# Designing a minibinder against shikimate kinase

The surface this binder covers on shikimate kinase from Bacillota has a helical patch of nonpolar side chains with charged neighbours, glycine-containing loops, and a further loop mixing greasy and basic residues. The binder is an 80-residue miniprotein that meets it with three helices.

Target sequence: MNIALCGFMGAGKTSVGRELSKITGRRFVDTDELAEKKEGMAVSRIFAEKGENYFRDLEYEVCKSAAELQNAVISTGGGAMTFERNVEAMKKGAKVVFIDTPFDVICARVGSGATRPLFKNKENAAKLFSERRGKYLAAADFVVNGSQSVKKIALEIADLVK

Starting binder: EEEEEEEEEEEVEEIIDELIEFLILLDENTPKPLSESAFFFFLEIVYDSLEDIISAEQIKKIFDELEKLFEKLKERYKKQ

Folding the sequences together gives this model.
Amino acid sequence: MNIALCGFMGAGKTSVGRELSKITGRRFVDTDELAEKKEGMAVSRIFAEKGENYFRDLEYEVCKSAAELQNAVISTGGGAMTFERNVEAMKKGAKVVFIDTPFDVICARVGSGATRPLFKNKENAAKLFSERRGKYLAAADFVVNGSQSVKKIALEIADLVK
Amino acid sequence: EEEEEEEEEEEVEEIIDELIEFLILLDENTPKPLSESAFFFFLEIVYDSLEDIISAEQIKKIFDELEKLFEKLKERYKKQ
């Protein structure tokens, strides 16, 4: 059984995932790195050169491959677990854990610049965050509070997935 | 007027230059104008690839520069 981590950018998926890997002895896998190895280039370049539809299909194939792993911690790329087919594929071999990090903590970590193009004010940004959060809640087998320390979050997840 | 350069910021500037190139490619490969949704997904990919490598403050600097280019691309399209 694998453990798949999802959440908004800045939620702590990678740092919590690496700590969880260390605690449980599970291997650590990142779906974006798997996509990079498959294509031979950075995911930002794949997206830019081949477009969104291509990238989302690649992401789906990577989710299917990651779910077939054994005893892994899988950090999922941004937005991956907001697509139902990816969630369905991942759940065939993993328990999905949503790292539910409060919006104000996300904004502090990623900076206001990352949200400005979509959100001219904080109210609109909070609304889109809430909509994404709803998709992550629907995807999750377990939910953890992402405002805790990385070690505490990882220990909680390790306990939940026993 | 020339200001002092720091070697540490040269690495971040190289990352900015590469990502600017990628954003230009994305604009060329999508229907115009480049959508805000596509730009947001690009920023999300960039953040995830850099969060373990550089500081949040440096990522914010990169995002500010990418946003400047995105706005410039939108304005150029309107004038044509």

All structures and outcomes here are computed predictions, untested by experiment. Each trial mutates the parent, meaning the best design so far, and is compared with it.

## The second helix and its neighbours

In the binder's second helix, Phe41 rests against target Phe47, Glu52 and Arg132, while Phe63 in the third touches target Ala114. If we make Phe41Tyr/Phe63Ser, do we lose predicted affinity? Yes, it falls, and the parent stays. The variant cannot be placed reliably on the target. Both mutations add a hydroxyl where a nonpolar ring made contact, and either could be responsible.

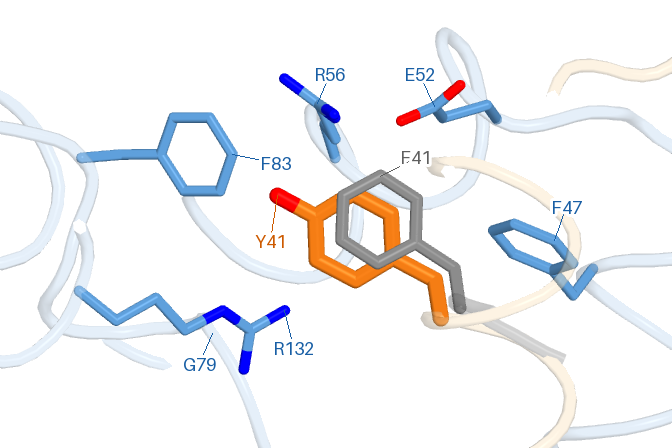
Phe41Tyr near target Phe47, Glu52, Arg56 and Arg132, with the old side chain gray, the new one orange and target residues blue. Here and below, any dashes link polar atoms that lie close in one sampled model; some don't hold up in repeat predictions, and the text doesn't count them.

How does Phe63Met alone, replacing the ring beside target Ala114, alter modelled recognition? Recognition is about the same, so the parent is retained. Methionine also touches Ala114, although binder Glu51 loses its hydrogen bond to target Thr14. This contact apparently does not need an aromatic ring.

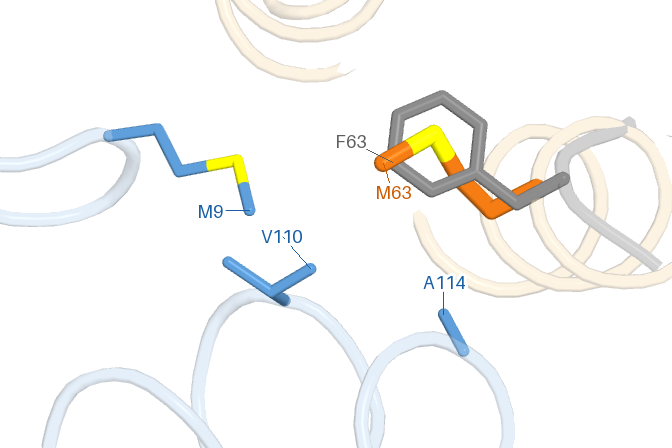
Phe63Met with target Met9, Val110 and Ala114.

Binder Ile45, in the second helix, nestles among target Val43, Ser44, Phe47 and Phe55. Following Ile45Met, how does predicted binding compare with the parent's? It is better, and this variant becomes the parent. Methionine keeps the same neighbours, while binder Leu43 now meets target Leu118 and binder Glu71 pairs with target Lys120. A longer, unbranched side chain may fit this mostly nonpolar hollow more comfortably.

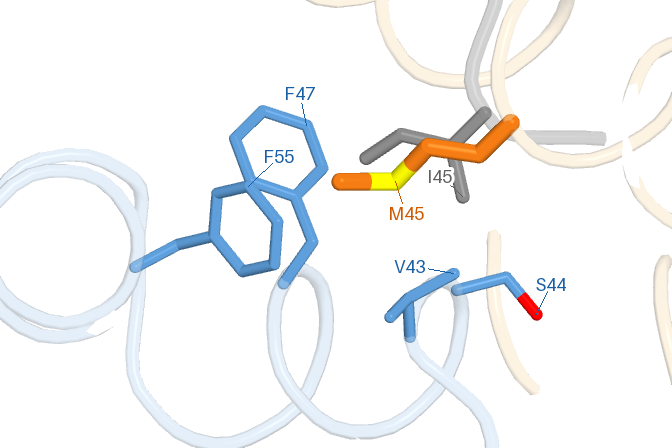
Ile45Met among target Val43, Ser44, Phe47 and Phe55.

Along the same helix, Phe41 now contacts target Phe47, Phe55, Arg56 and Gly78. Binder Tyr47 covers target Met9, Gly10 and Val110, and binder Glu51 hydrogen-bonds to target Thr14. Is Phe41Ala/Tyr47His/Glu51His predicted to bind better, worse or the same? Much worse, and it is dropped. No dependable bound arrangement emerges. Removing one large ring and shrinking another probably costs packing, but the effects cannot be separated.

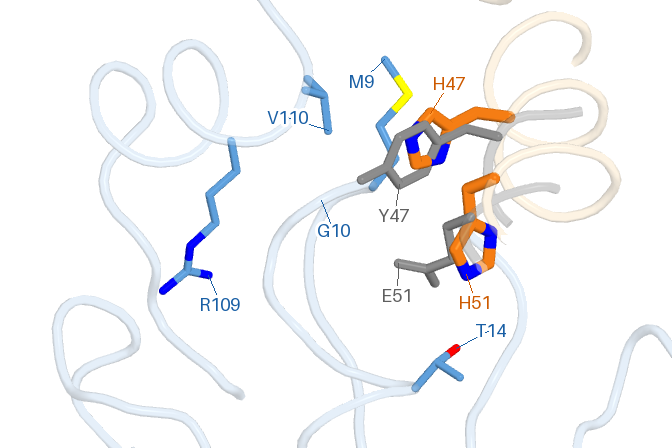
Tyr47His and Glu51His with target Met9, Gly10, Thr14, Arg109 and Val110.

## Around the target's Phe47

Leu26, in the binder's first helix, lies on target Phe47 and Ala48. Binder Phe41 shares that Phe47 contact, and Glu67 in the third helix touches target Pro117. Does Leu26Phe/Phe41Tyr/Glu67Asn strengthen computed binding? No, binding gets far weaker, and the parent stands. The complex is too uncertain to read contacts from. Tyrosine at 41 has now appeared in two weaker variants, which casts suspicion on its hydroxyl without proving it the cause.

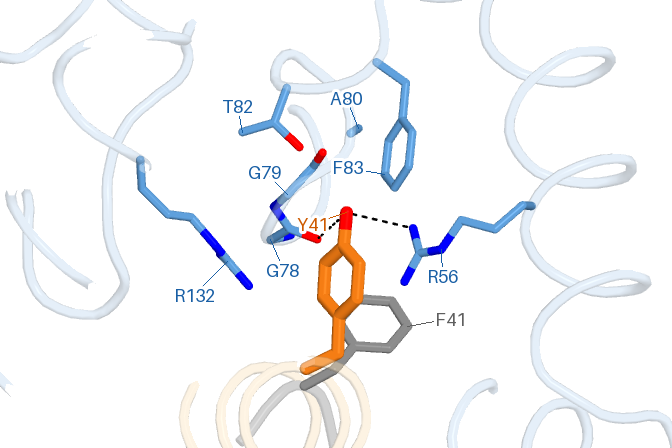
Phe41Tyr with target Arg56, Gly78, Gly79, Phe83 and Arg132.

Binder Phe42, in the second helix, leans on target Ser44 and Phe47. If Phe42Asp were the only difference from the parent, would predicted binding remain the same? No, it would drop sharply, so phenylalanine stays. The model finds no convincing way to dock the variant. A small, charged side chain probably cannot replace the ring's nonpolar packing, and it is costly to shield from water.

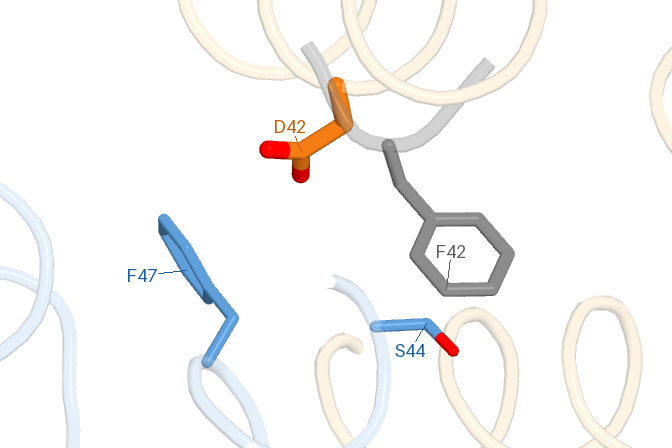
Phe42Asp beside target Ser44 and Phe47.

Binder Leu26 contacts target Phe47 and Ala48, Asp52 in the second helix forms a salt bridge with target Arg18, and Phe63 touches target Ala114. If we make Leu26Thr/Asp52Glu/Phe63Thr, do we lose modelled affinity? Yes, a great deal, and the mutations are discarded. The binder's position is again unresolved. Glutamate keeps the charge, so the smaller, more polar threonines are the likelier culprits, though neither is tested alone.

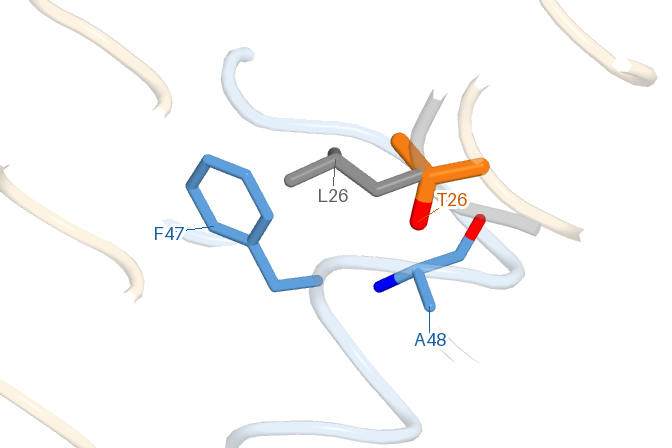
Leu26Thr beside target Phe47 and Ala48.

In the binder's first helix, Leu19 grazes target Ser44, and Phe22 lies across Ser44 and Arg45. Phe39, in the second, brushes target Pro117 and Leu118. How does Leu19Ala/Phe22Trp/Phe39Leu alter predicted recognition? It worsens greatly, leaving the parent in place. Ala19 makes no lasting contact, Leu39 just reaches Pro117, and Trp22 adds target Ala42 to the old contacts. Binder Glu67 gains a salt bridge with target Arg116, but binder Phe42 loses touch with target Phe47. That loss may matter, given the Phe42Asp result.

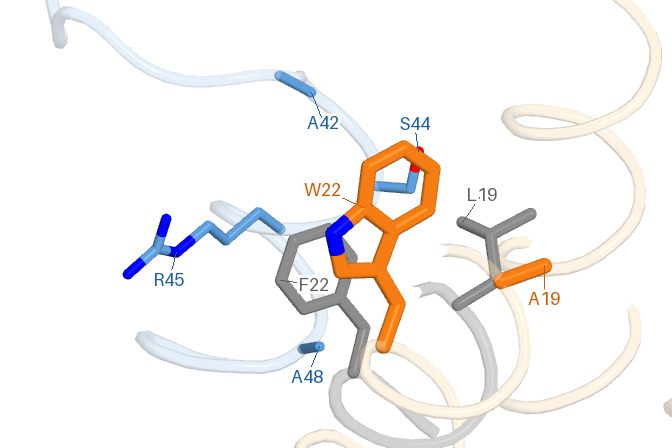
Phe22Trp and Leu19Ala with target Ala42, Ser44, Arg45 and Ala48.

## The charged edges

Binder Asp52 pairs with target Arg18, while third-helix Lys60 and Phe63 touch target Gly111 and Ala114 respectively. Following Asp52Lys/Lys60Ala/Phe63Leu, how does computed binding compare with the parent's? It is better, and all three mutations carry forward. Lys52 forms a salt bridge with target Glu33, Ala60 sits against target Gly111 and Ser112, and Leu63 meets target Leu118.

Elsewhere, binder Phe41 gains target Phe83 and Arg132, and binder Glu44 hydrogen-bonds to the backbone of target Met9. The contacts that Leu43 and Glu71 gained earlier disappear. Lysine may suit the nearby acidic patch, and smaller side chains may let the third helix settle against the loop, but no single mutation can take the credit.

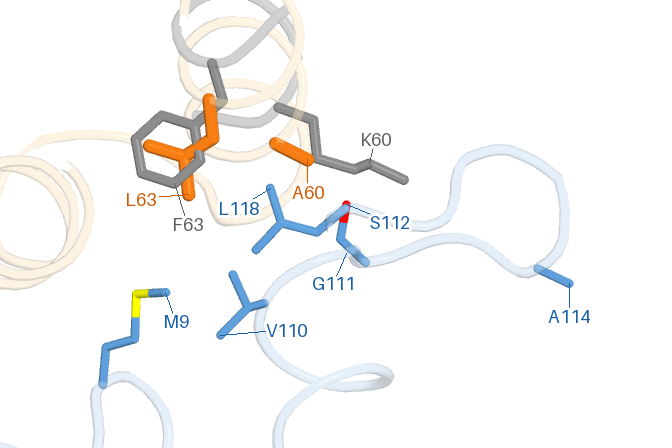
Lys60Ala and Phe63Leu with target Val110, Gly111, Ser112, Ala114 and Leu118.

Binder Phe22 lies over target Ser44 and Arg45, whereas Lys74, in the third helix, has no stable target contact. Is Phe22Gln/Lys74Val expected to bind better, worse or the same? Better, making it the new parent. Gln22 keeps both contacts and hydrogen-bonds to Ser44, and binder Glu18 and Glu21 form salt bridges with Arg45. Val74 stays clear of the target. An amide plausibly suits this polar edge better than a ring, although an indirect contribution from valine remains possible.

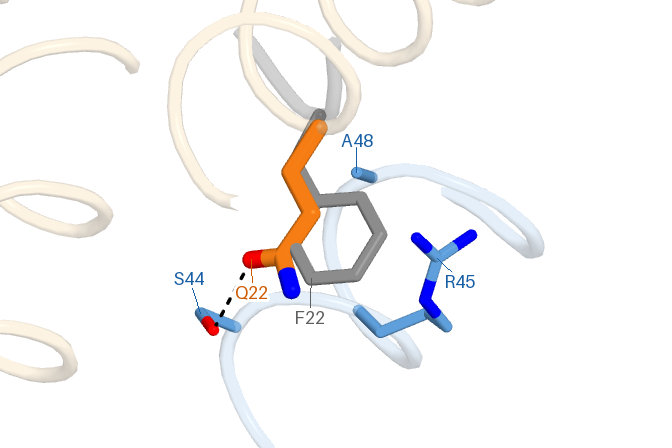
Phe22Gln with target Ser44, Arg45 and Ala48.

Does Glu21Lys, reversing a first-helix charge paired with target Arg45, strengthen predicted binding? No, binding stays about the same, and the parent keeps glutamate. Lys21 makes no persistent target contact. The lost salt bridge seems to contribute little, perhaps because it is exposed to water and binder Glu18 also pairs with Arg45.

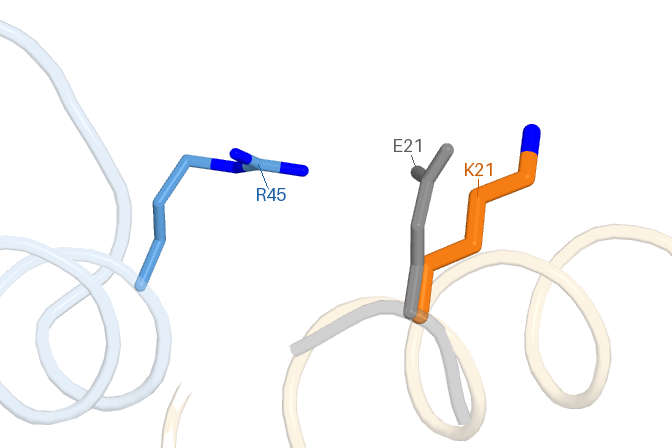
Glu21Lys near target Arg45.

## Where the first and second helices meet the target

Binder Leu26 still covers target Phe47 and Ala48, while Phe39 now has no consistent target contact. If Leu26Lys/Phe39Leu were the only difference from the parent, would modelled binding remain the same? No, it would decrease steeply, and neither mutation is kept. The variant has no trustworthy bound position. A charge on that nonpolar patch is a plausible cause, but Phe39Leu has now featured in two much weaker variants and could disturb the binder's own packing.

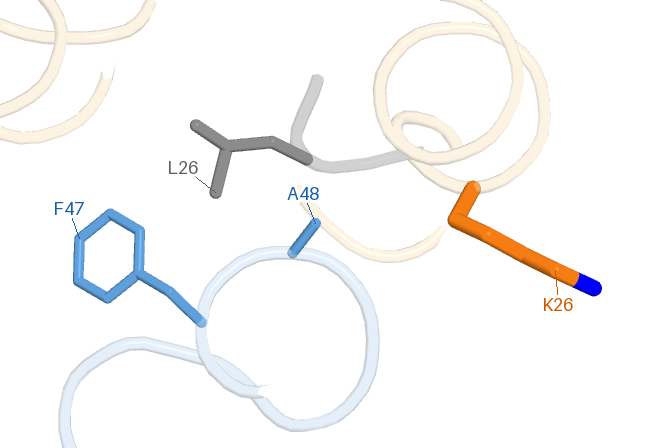
Leu26Lys, with the variant laid onto the parent's pose, beside target Phe47 and Ala48.

Asn29, in the binder's first helix, hydrogen-bonds to the backbone of target Ala48 and Glu49. If we make Asn29Tyr, do we lose predicted affinity? Yes, it falls, so asparagine stays. Tyrosine lies against Glu49 without those hydrogen bonds. Binder Gln22 gains a bond to the backbone of target Arg45, and binder Glu67 pairs with target Arg116, yet these apparently do not compensate. The compact amide seems better suited to the target's exposed backbone.

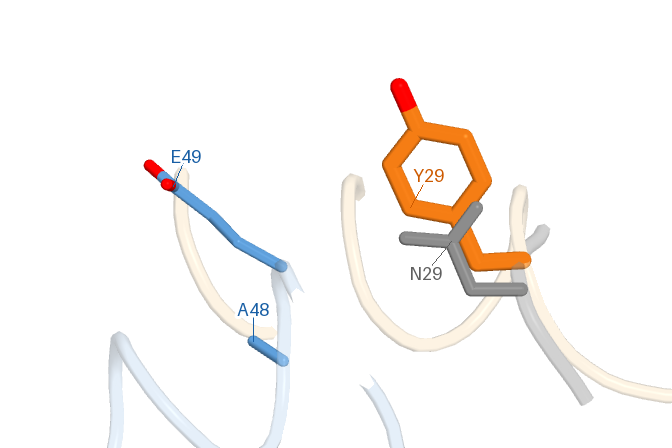
Asn29Tyr beside target Ala48 and Glu49.

Binder Glu36, in the second helix, only skims target Asn124. How does Glu36Asp alter computed recognition? It is essentially unchanged, and the parent remains. Asp36 hydrogen-bonds to Asn124, and binder Phe41 picks up target Gly79. A hydrogen bond at the rim may do little more than replace one with water.

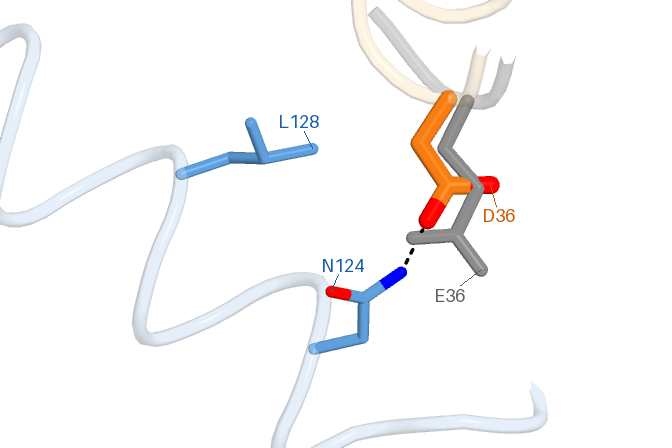
Glu36Asp with target Asn124 and Leu128.

Binder Leu26 rests on target Phe47 and Ala48, and binder Phe41 is surrounded by target Phe47, Arg56, Phe83 and Arg132. Following Leu26Tyr/Phe41Glu, how does predicted binding compare with the parent's? It is far worse, and the variant is set aside. Tyr26 preserves leucine's contacts. Glu41 forms a salt bridge with Arg56, but loses the ring's packing and sits near the like charge of target Glu52. That exchange is the likelier cause, though tyrosine may contribute.

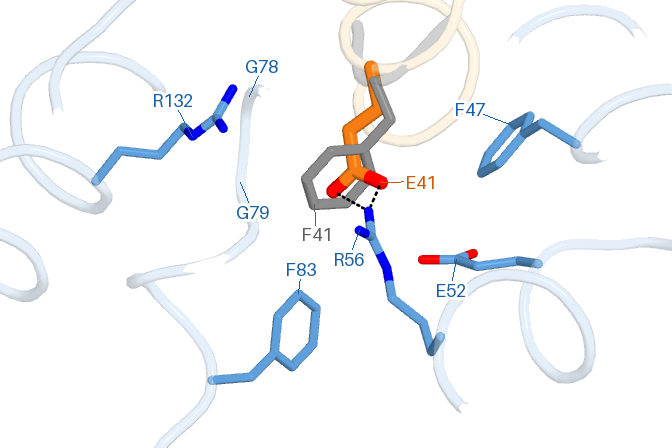
Phe41Glu with target Phe47, Glu52, Arg56, Phe83 and Arg132.

## What this target wants from a binder

The best design overall carries Phe22Gln/Ile45Met/Asp52Lys/Lys60Ala/Phe63Leu/Lys74Val. It is predicted to bind far better than the starting design, with a confidently modelled interface.

Final binder: EEEEEEEEEEEVEEIIDELIEQLILLDENTPKPLSESAFFFFLEMVYDSLEKIISAEQIAKILDELEKLFEKLVERYKKQ

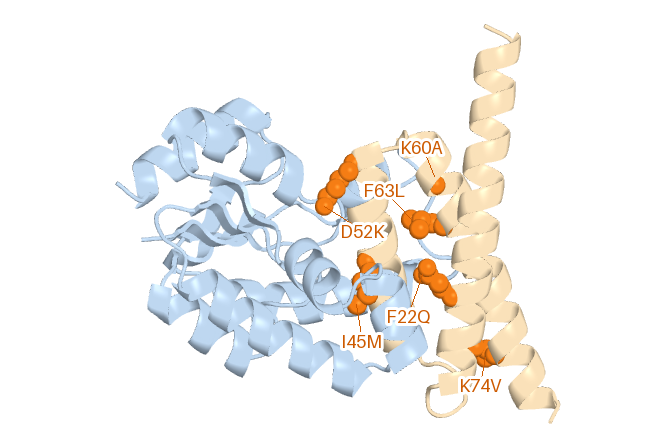
The final complex, with the target pale blue, the binder pale orange and side chains that differ from the start as orange spheres.

The predictions favor a nonpolar cluster around target Phe47, formed by binder Leu26, Phe41, Phe42 and Met45. Evidence is most direct for phenylalanine over aspartate at 42 and methionine over isoleucine at 45. Every variant altering 26 or 41 loses predicted affinity, though always with other mutations present. Beside this cluster, binder Phe40, Glu44 and Tyr47 surround target Met9, with Glu44 pairing with target Arg132 and binder Asp48 with target Lys13. None of these four is tested alone.

At the edges, the predictions favor asparagine at binder position 29 for its backbone hydrogen bonds. As parts of combined mutations, they also favor glutamine at 22 beside target Ser44, lysine at 52 facing target Asp30 and Glu33, alanine at 60 and leucine at 63. Positions 21 and 36 tolerate the changes tried.

The predictions argue against bringing charge into the nonpolar cluster, stripping out its rings, or trading the backbone hydrogen bonds of Asn29 for bulk.